# Designing a minibinder against a Cwf19-like domain

A tyrosine on a target helix lies at the centre of this site, with lysines and a methionine beside it and glycine-containing loops nearby. The target is the Cwf19-like C-terminal domain-containing protein of a Gracilibacteria bacterium, possibly just one domain of it, and the binder is a helical protein of 80 residues.

Target sequence: MINLGTREEYHKKLNGKERYGLEDCPFCTNIKEQEGHIIWKGKCWYIMHNMYPYSGNEKHLMAIPYTHKKCYLDLSDEEILDFKNVNIFLKEFFGEDNYFSCLRETIANRSVEHLHYHYIPGKLKGKYLRKMLMDQGFPIKEEL

Starting binder: QYITKKELKELKDFVENQPVDSPSDVVRLINALNRQMGSEFFKAFEDFEDKNPESSDKEAKDFMRDWLKKEGGKYVKKGQ

Co-folded model of the target and the binder:
């Protein structure tokens, strides 16, 4: 069983901190508490379960470069090219399941400075998935 | 993914006793079932939403309660 926390627990862990930076980064590799949540290691990227998923869903994944990169334009050509392999794995992992992906592009829009892409299971048509996203600050309507 | 008989009972009690006055209350139930029952629950809930796009929050709760009653025992660890 994957050990997952709640969004409430995550905000308590932040303890008023605005964001994790290089000095306290949870996504730089070799952090033992995350080892059980990593499910794929590529050349430039790894994929792990979000430990505090928006929907409680173990299939909420993140793709994370090994190097502490802040923004898309900080990625090397090699990292950009290897991102195809990330998406090949994700396609296999989800199979026929619905998911969408997003990046909180600017530092001010996320709680971890280290660049990471989200892959979130579900259909955006779903009323309750939209509510979960609204609770995370996404500018989305509860009803379509 | 497997749980104990005690965990199943606690989840059933939580679902039964959670009032649903808003979509946030339903989200709370979905999160609990996702954590305990995993992706098989979530697939079933998506199917429910597809077939019942106009369902109320109460109907969503009723689905989750009924699903857990019918399917929950399948996820109990052997010998528990």
């Amino acid at each position: 069983m994957i050990n997952l926390g709640t969004r409430e627990e995550y905000h308590k862990k932040l303890n008023g901190k605005e964001r994790y930076g290089l000095e306290d980064c949870p996504f730089c590799t070799n952090i033992k508490e995350q080892e059980g949540h990593i499910i794929w290691k590529g050349k430039c990227w790894y994929i792990m379960h979000n430990m505090y998923p928006y929907s409680g869903n173990e299939k909420h994944l993140m793709a994370i470069p090994y190097t502490h990169k802040k923004c898309y334009l900080d990625l090397s050509d090699e990292e950009i090219l290897d991102f195809k392999n990330v998406n090949i794995f994700l396609k296999e992992f989800f199979g026929e399941d619905n998911y969408f992906s997003c990046l909180r592009e600017t530092i001010a829009n996320r709680s971890v400075e280290h660049l990471h892409y989200h892959y979130i299971p579900g259909k955006l048509k779903g009323k309750y998935l939209r509510k979960m996203l609204m609770d995370q600050g996404f500018p989305i309507k509860e009803e379509l | 993914q497997y749980i104990t008989k005690k965990e199943l009972k606690e989840l059933k009690d939580f679902v039964e006793n959670q009032p649903v006055d808003s979509p946030s209350d339903v989200v709370r139930l979905i999160n609990a079932l996702n954590r305990q029952m995993g992706s098989e629950f979530f697939k079933a809930f998506e199917d429910f939403e597809d077939k019942n796009p106009e369902s109320s929050d109460k109907e969503a709760k009723d689905f989750m309660r009924d699903w857990l009653k019918k399917e929950g025992g399948k996820y109990v660890k052997k010998g528990q």

Every structure and binding effect here is predicted by computer, not measured at the bench. Each mutant is compared with the parent sequence, meaning the best design so far. Mutations always belong to the binder.

## S24I

Ser24, in the binder's helix 2, hydrogen-bonds to target Lys131. Is binding better after S24I, or not?

Prediction: Not. It's worse. Isoleucine rests against Lys131 but has no hydroxyl to bond with it, and binder Asn31 loses its bond to the target's Gly56 backbone. The greasy contact apparently fails to repay these losses.

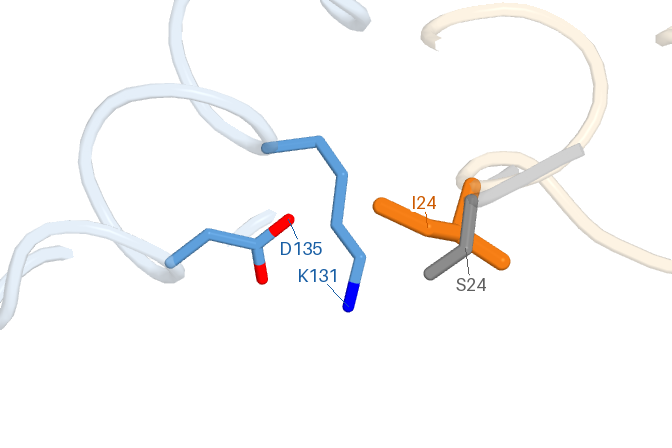
S24I beside target Lys131 and Asp135, with the old side chain gray, the new one orange and target residues blue. The close-ups each come from a single predicted structure, whose polar contacts are dashed; the discussion ignores those that don't recur across predictions.

## Q18E

Gln18 lies in a binder loop, without lasting contact with the target. Is Q18E enhancing, neutral or detrimental for affinity?

Prediction: Neutral. Glutamate finds no partner either, so its charge probably sits too far away to matter.

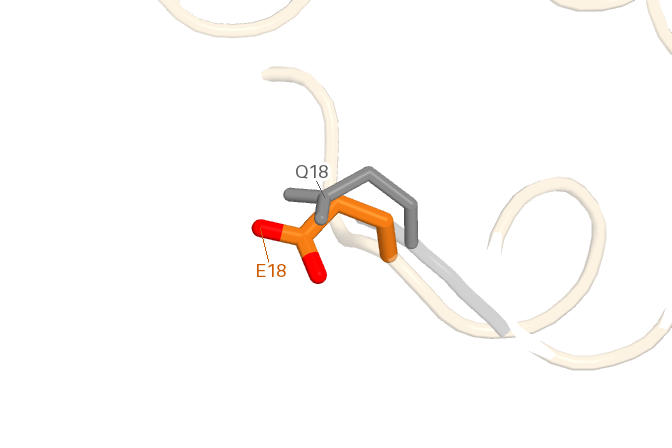
Q18E, with no target residue near enough to draw.

## P23M + N31H

In helix 2, Pro23 lies against target Lys127, Tyr128 and Glu142, while Asn31 touches target Ser55 and bonds to the Gly56 backbone. Does P23M + N31H weaken the interaction?

Prediction: No, it tightens. Met23 keeps proline's partners and adds target Lys131. His31 bonds to the target's Tyr54 backbone and touches its Ser55 and Met132. Elsewhere, binder Ser55 gains a backbone bond to target Lys127, while binder Ser24 loses its bond to Lys131. The larger side chains may fill the interface better, though neither can be credited alone. Both join the parent sequence.

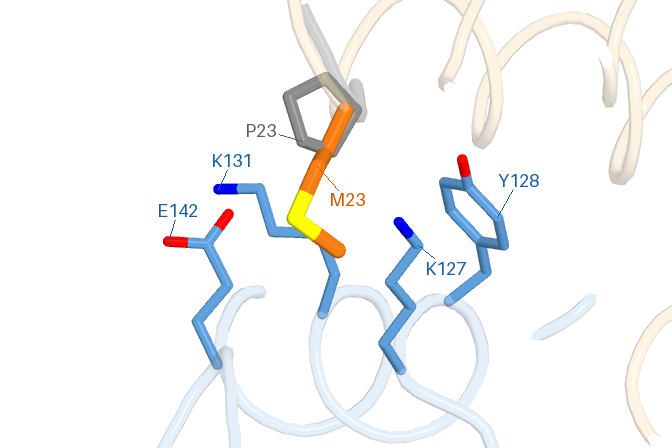
P23M among target Lys127, Tyr128, Lys131 and Glu142.

## M23T + V26R

Met23 spans target Lys127, Tyr128, Lys131 and Glu142, and Val26, a helical turn away, leans on Tyr128. Up, down or flat: binding after M23T + V26R?

Prediction: Down, sharply. No reliable bound arrangement emerges. Threonine lacks methionine's reach, and arginine brings positive charge to a lysine-rich patch; either could be responsible.

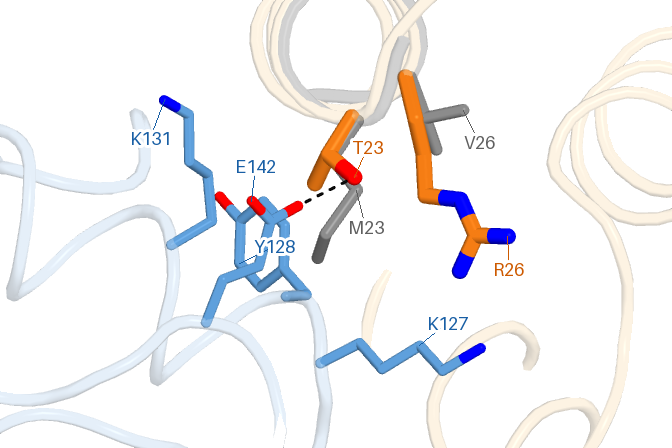
M23T + V26R near target Lys127, Tyr128, Lys131 and Glu142.

## F42M + E46W

In helix 3, Phe42 only grazes target Asn57, Pro121, Gly122 and Met132. Glu46 touches target Gly122 and bonds to the Lys123 backbone. In which direction does F42M + E46W shift affinity?

Prediction: Downward, and by a lot. Met42 merely brushes Asn57. Trp46 lies on Pro121 and Gly122 without the backbone bond, and binder Asp50 loses a salt bridge to target Lys125. This loop may prefer a polar partner to a bulky ring, although the two mutations cannot be separated.

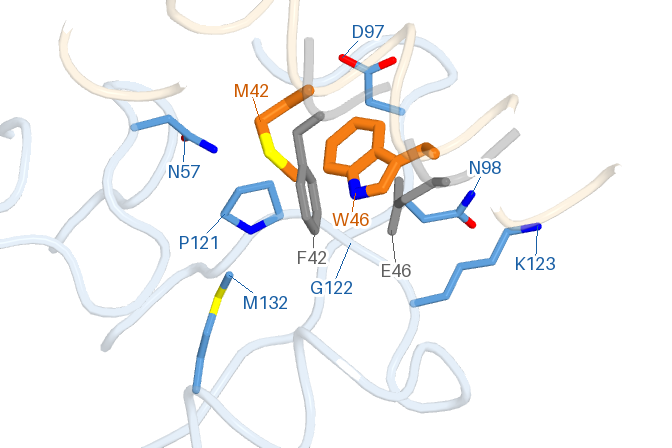
F42M + E46W with target Asn57, Pro121, Gly122, Lys123 and Met132.

## A60L

Ala60, in helix 4, sets its methyl group against target Tyr128. How would binding shift if the binder took on A60L?

Prediction: It would likely weaken greatly. Leucine still touches Tyr128, but binder Ser55 loses its backbone bond to target Lys127. The extra bulk may hold the two proteins apart.

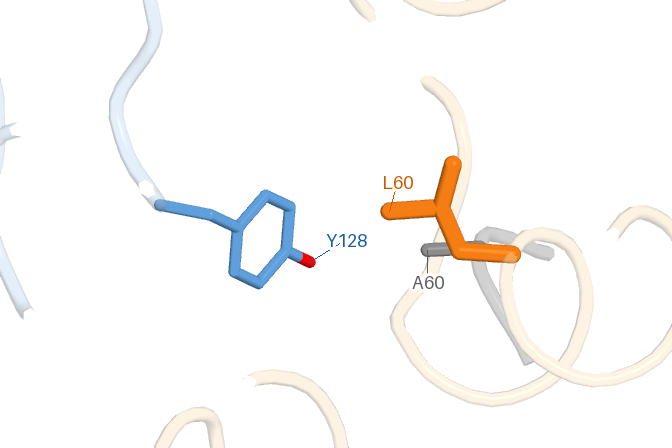
A60L against target Tyr128.

## E49D + D57E

Glu49 of helix 3 skims target Gly126, Lys127 and Tyr128, while Asp57 of helix 4 hydrogen-bonds to Tyr128. Does binding improve with E49D + D57E, or not?

Prediction: No, it gets worse. Asp49 touches Gly126 and bonds to the backbones of Lys127 and Tyr128, but Glu57 hardly meets the tyrosine. Both charges are preserved, so length is the likely issue, and the lost bond at 57 may outweigh the gains at 49.

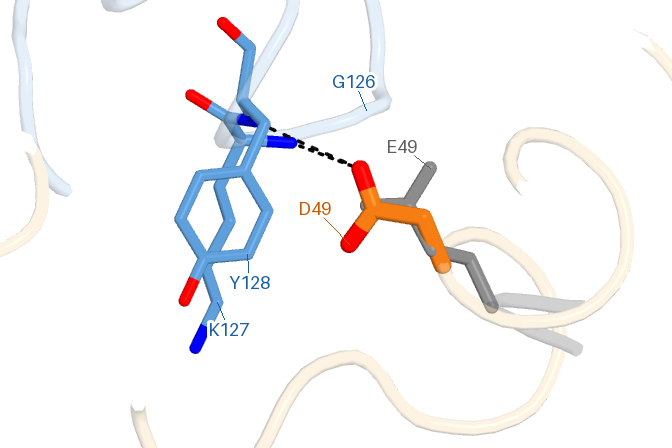
E49D beside target Gly126, Lys127 and Tyr128.

## V27W

Val27, in helix 2, nestles against target Lys131 and Met132. Should we class V27W as enhancing, neutral or detrimental?

Prediction: Strongly detrimental. The binder no longer settles into a trustworthy position on the target. Tryptophan is hydrophobic too, but probably far too large for the space valine fills.

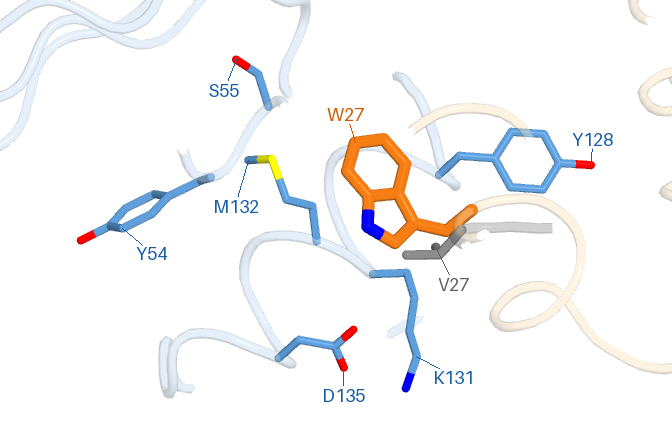
V27W among target Tyr54, Ser55, Tyr128, Lys131, Met132 and Asp135.

## A60V

We return to binder Ala60 and its contact with target Tyr128. Does A60V weaken the interaction?

Prediction: Yes, severely. Valine keeps the tyrosine contact, and target Gly122 now touches binder Phe42 instead of Glu46. Those small changes hardly explain the drop. Taken with leucine, it suggests there is little room beyond a methyl group.

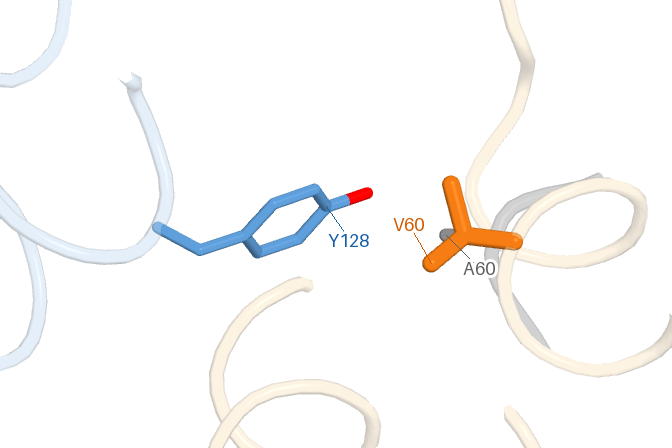
A60V against target Tyr128.

## E46Q

Binder Glu46 rests on target Gly122 and bonds to the Lys123 backbone. Does E46Q send binding up, send it down or leave it flat?

Prediction: Up. Glutamine keeps both interactions and also packs against Lys123. A neutral amide of the same length can donate as well as accept hydrogen bonds, and probably costs less to withdraw from water. E46Q enters the parent sequence.

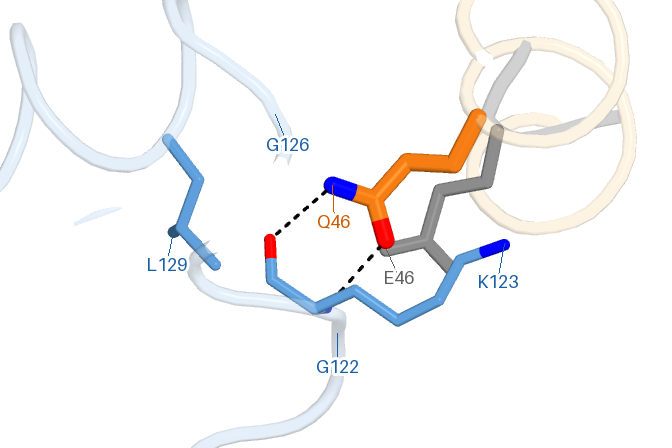
E46Q with target Gly122, Lys123, Gly126 and Leu129.

## D57P + A60L

Both helix 4 residues meet target Tyr128, Asp57 through a hydrogen bond and Ala60 through packing. Which way does affinity move with D57P + A60L?

Prediction: Steeply downward. No dependable complex is found. Leucine alone was already predicted to be costly; proline may add to that, since it cannot make aspartate's bond and can distort a helix.

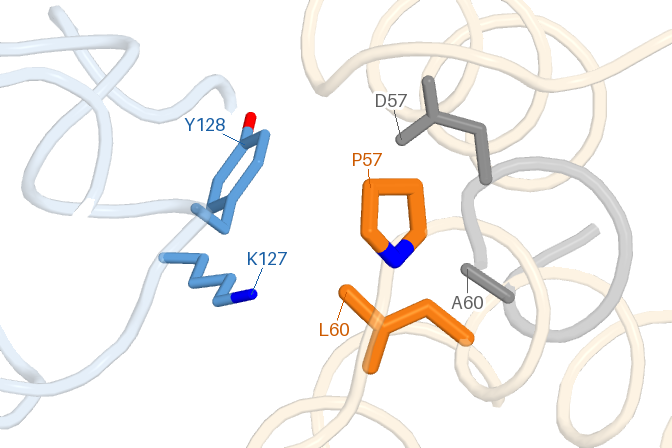
D57P + A60L near target Lys127 and Tyr128.

## S55P

The binder's Ser55, in the loop before helix 4, bonds through its backbone to target Lys127. How would binding respond to S55P?

Prediction: It would probably weaken a great deal. The backbone bond survives, but helix 3 contacts rearrange: binder Phe42 trades target Met132 for Asn57 and Pro121, and binder Gln46 leaves target Gly122. Proline's rigidity may reshape the loop and disturb the neighbouring helix.

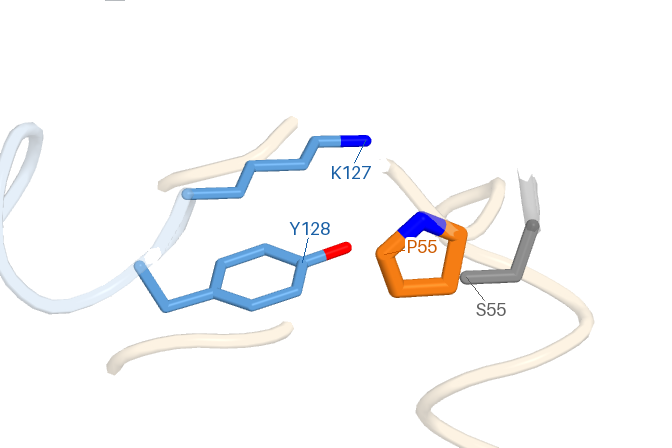
S55P beside target Lys127 and Tyr128.

## F45L + D47N

In helix 3, Phe45 presses on target Tyr128, and Asp47 has only a glancing contact with target Lys123. Is binding better after F45L + D47N, or not?

Prediction: Not. It's much worse. Leu45 still meets Tyr128, while Asn47 has no steady partner. Binder Met23 slips from target Lys127 and Tyr128 to Met134, and binder His31 loses its bond to the target's Tyr54 backbone. Helix 2 seems to shift, but which mutation moves it is unclear.

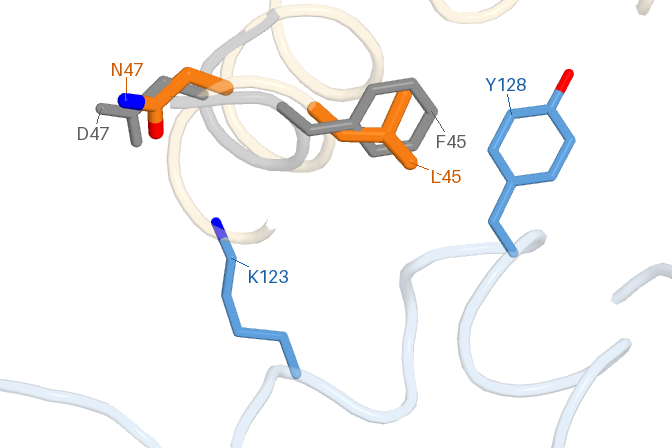
F45L + D47N with target Lys123 and Tyr128.

## V26Q

Binder Val26 gives target Tyr128 a compact hydrophobic neighbour. How do we classify V26Q: enhancing, neutral or detrimental?

Prediction: Detrimental, heavily so. As with the mutant carrying Arg26, no convincing bound structure appears. Glutamine is uncharged, so the shared problem is probably a long polar side chain where the ring needs snug, nonpolar packing.

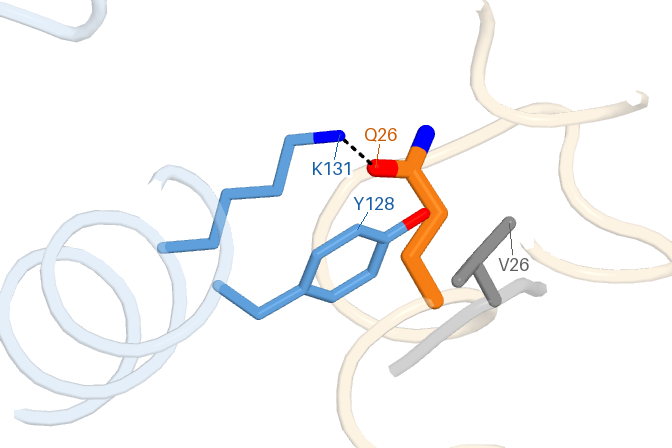
V26Q near target Tyr128 and Lys131.

## Q46R

Binder Gln46 lies along target Gly122 and Lys123, bonding to the latter's backbone. Does Q46R loosen the binder's hold?

Prediction: Yes, markedly. Arginine turns to form a salt bridge with target Asp97 and abandons those loop contacts. Binder His31 also loses its bond to the target's Tyr54 backbone. As the tryptophan mutant hinted, fitting the loop seems to matter more than finding another partner.

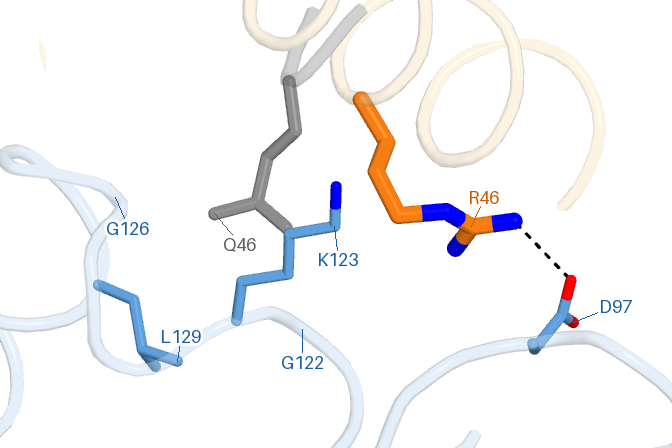
Q46R among target Asp97, Gly122, Lys123, Gly126 and Leu129.

## I30A + F45L

Ile30 of helix 2 touches target Tyr128 and Met132, and Phe45 of helix 3 also meets Tyr128. Up, down or flat after I30A + F45L?

Prediction: Flat. Ala30 only brushes Met132, and Leu45 is nearly out of Tyr128's reach. However, binder Val27 now meets the tyrosine, and binder Arg35 gains contacts with target Leu4 and Gly56, which may compensate. Leu45 is thus tolerable in at least one setting. The parent sequence stays as it is.

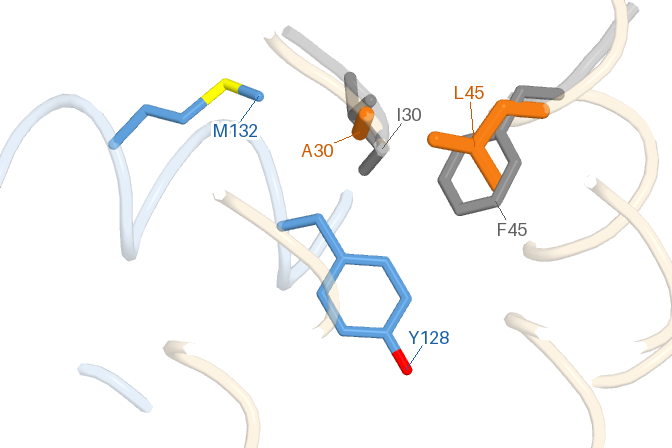
I30A + F45L beside target Tyr128 and Met132.

## N34T

Asn34, in helix 2, bonds to the backbone of target Ser55 and touches target Gly56 and Asn57. In which direction does N34T move affinity?

Prediction: Upward; affinity likely rises. Threonine gives up the bond but keeps the packing. Binder His31 switches its backbone partner from target Tyr54 to Pro53 and settles against Gly56, while binder Val27 meets target Tyr128. The shorter side chain may let helix 2 sit more closely. N34T is carried forward.

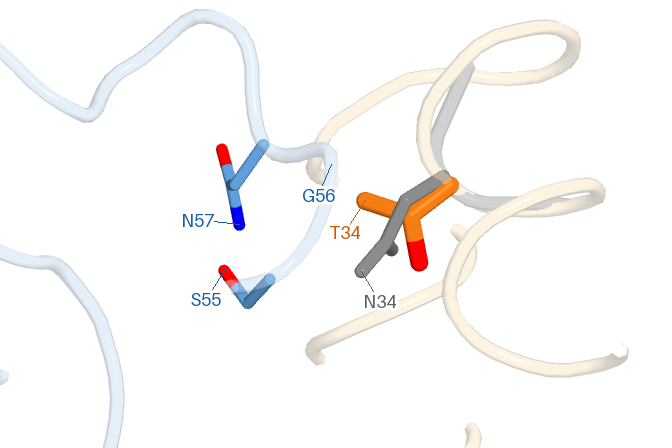
N34T with target Ser55, Gly56 and Asn57.

## What the target wants

The best design carries P23M + N31H + N34T + E46Q. It is predicted to bind far better than the starting binder, with a confidently modelled interface.

Final binder: QYITKKELKELKDFVENQPVDSMSDVVRLIHALTRQMGSEFFKAFQDFEDKNPESSDKEAKDFMRDWLKKEGGKYVKKGQ

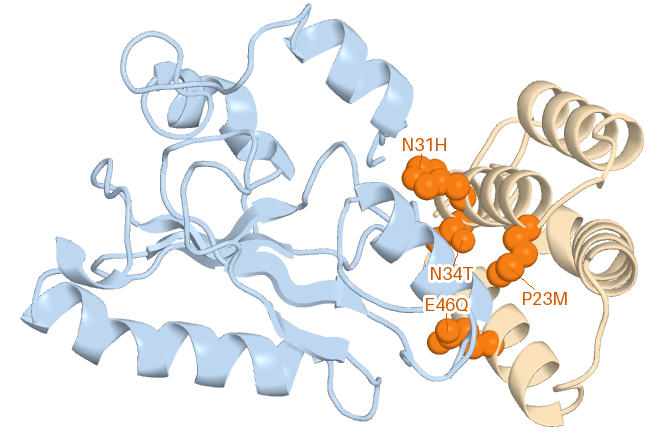
The final complex, with the target pale blue, the binder pale orange and side chains that differ from the start as orange spheres.

Above all, the predictions favor a close-fitting hydrophobic surround for target Tyr128. The binder supplies Met23, Val26, Val27, Ile30, Phe45 and Ala60, with Asp57 adding a hydrogen bond. Positions 26 and 27 appear to need compact nonpolar side chains, and position 60 a very small one. Positions 30 and 45 can shrink together without a predicted gain or loss.

Along the target loop from Pro53 to Asn57, the predictions favor a short threonine at binder position 34 and histidine at 31, the latter tested only alongside Met23. Against target Gly122 and Lys123, they favor a neutral glutamine at binder position 46. Salt bridges from binder Lys43 to target Asp97 and from binder Asp50 to target Lys123 complete this edge, though neither binder residue is mutated here.

The changes to avoid, by these predictions, are added bulk at binder positions 27 and 60, long polar side chains at 26, isoleucine at 24, arginine at 46 and proline at 55. A new salt bridge or a larger hydrophobic group is not expected to help when it displaces the contacts already in place.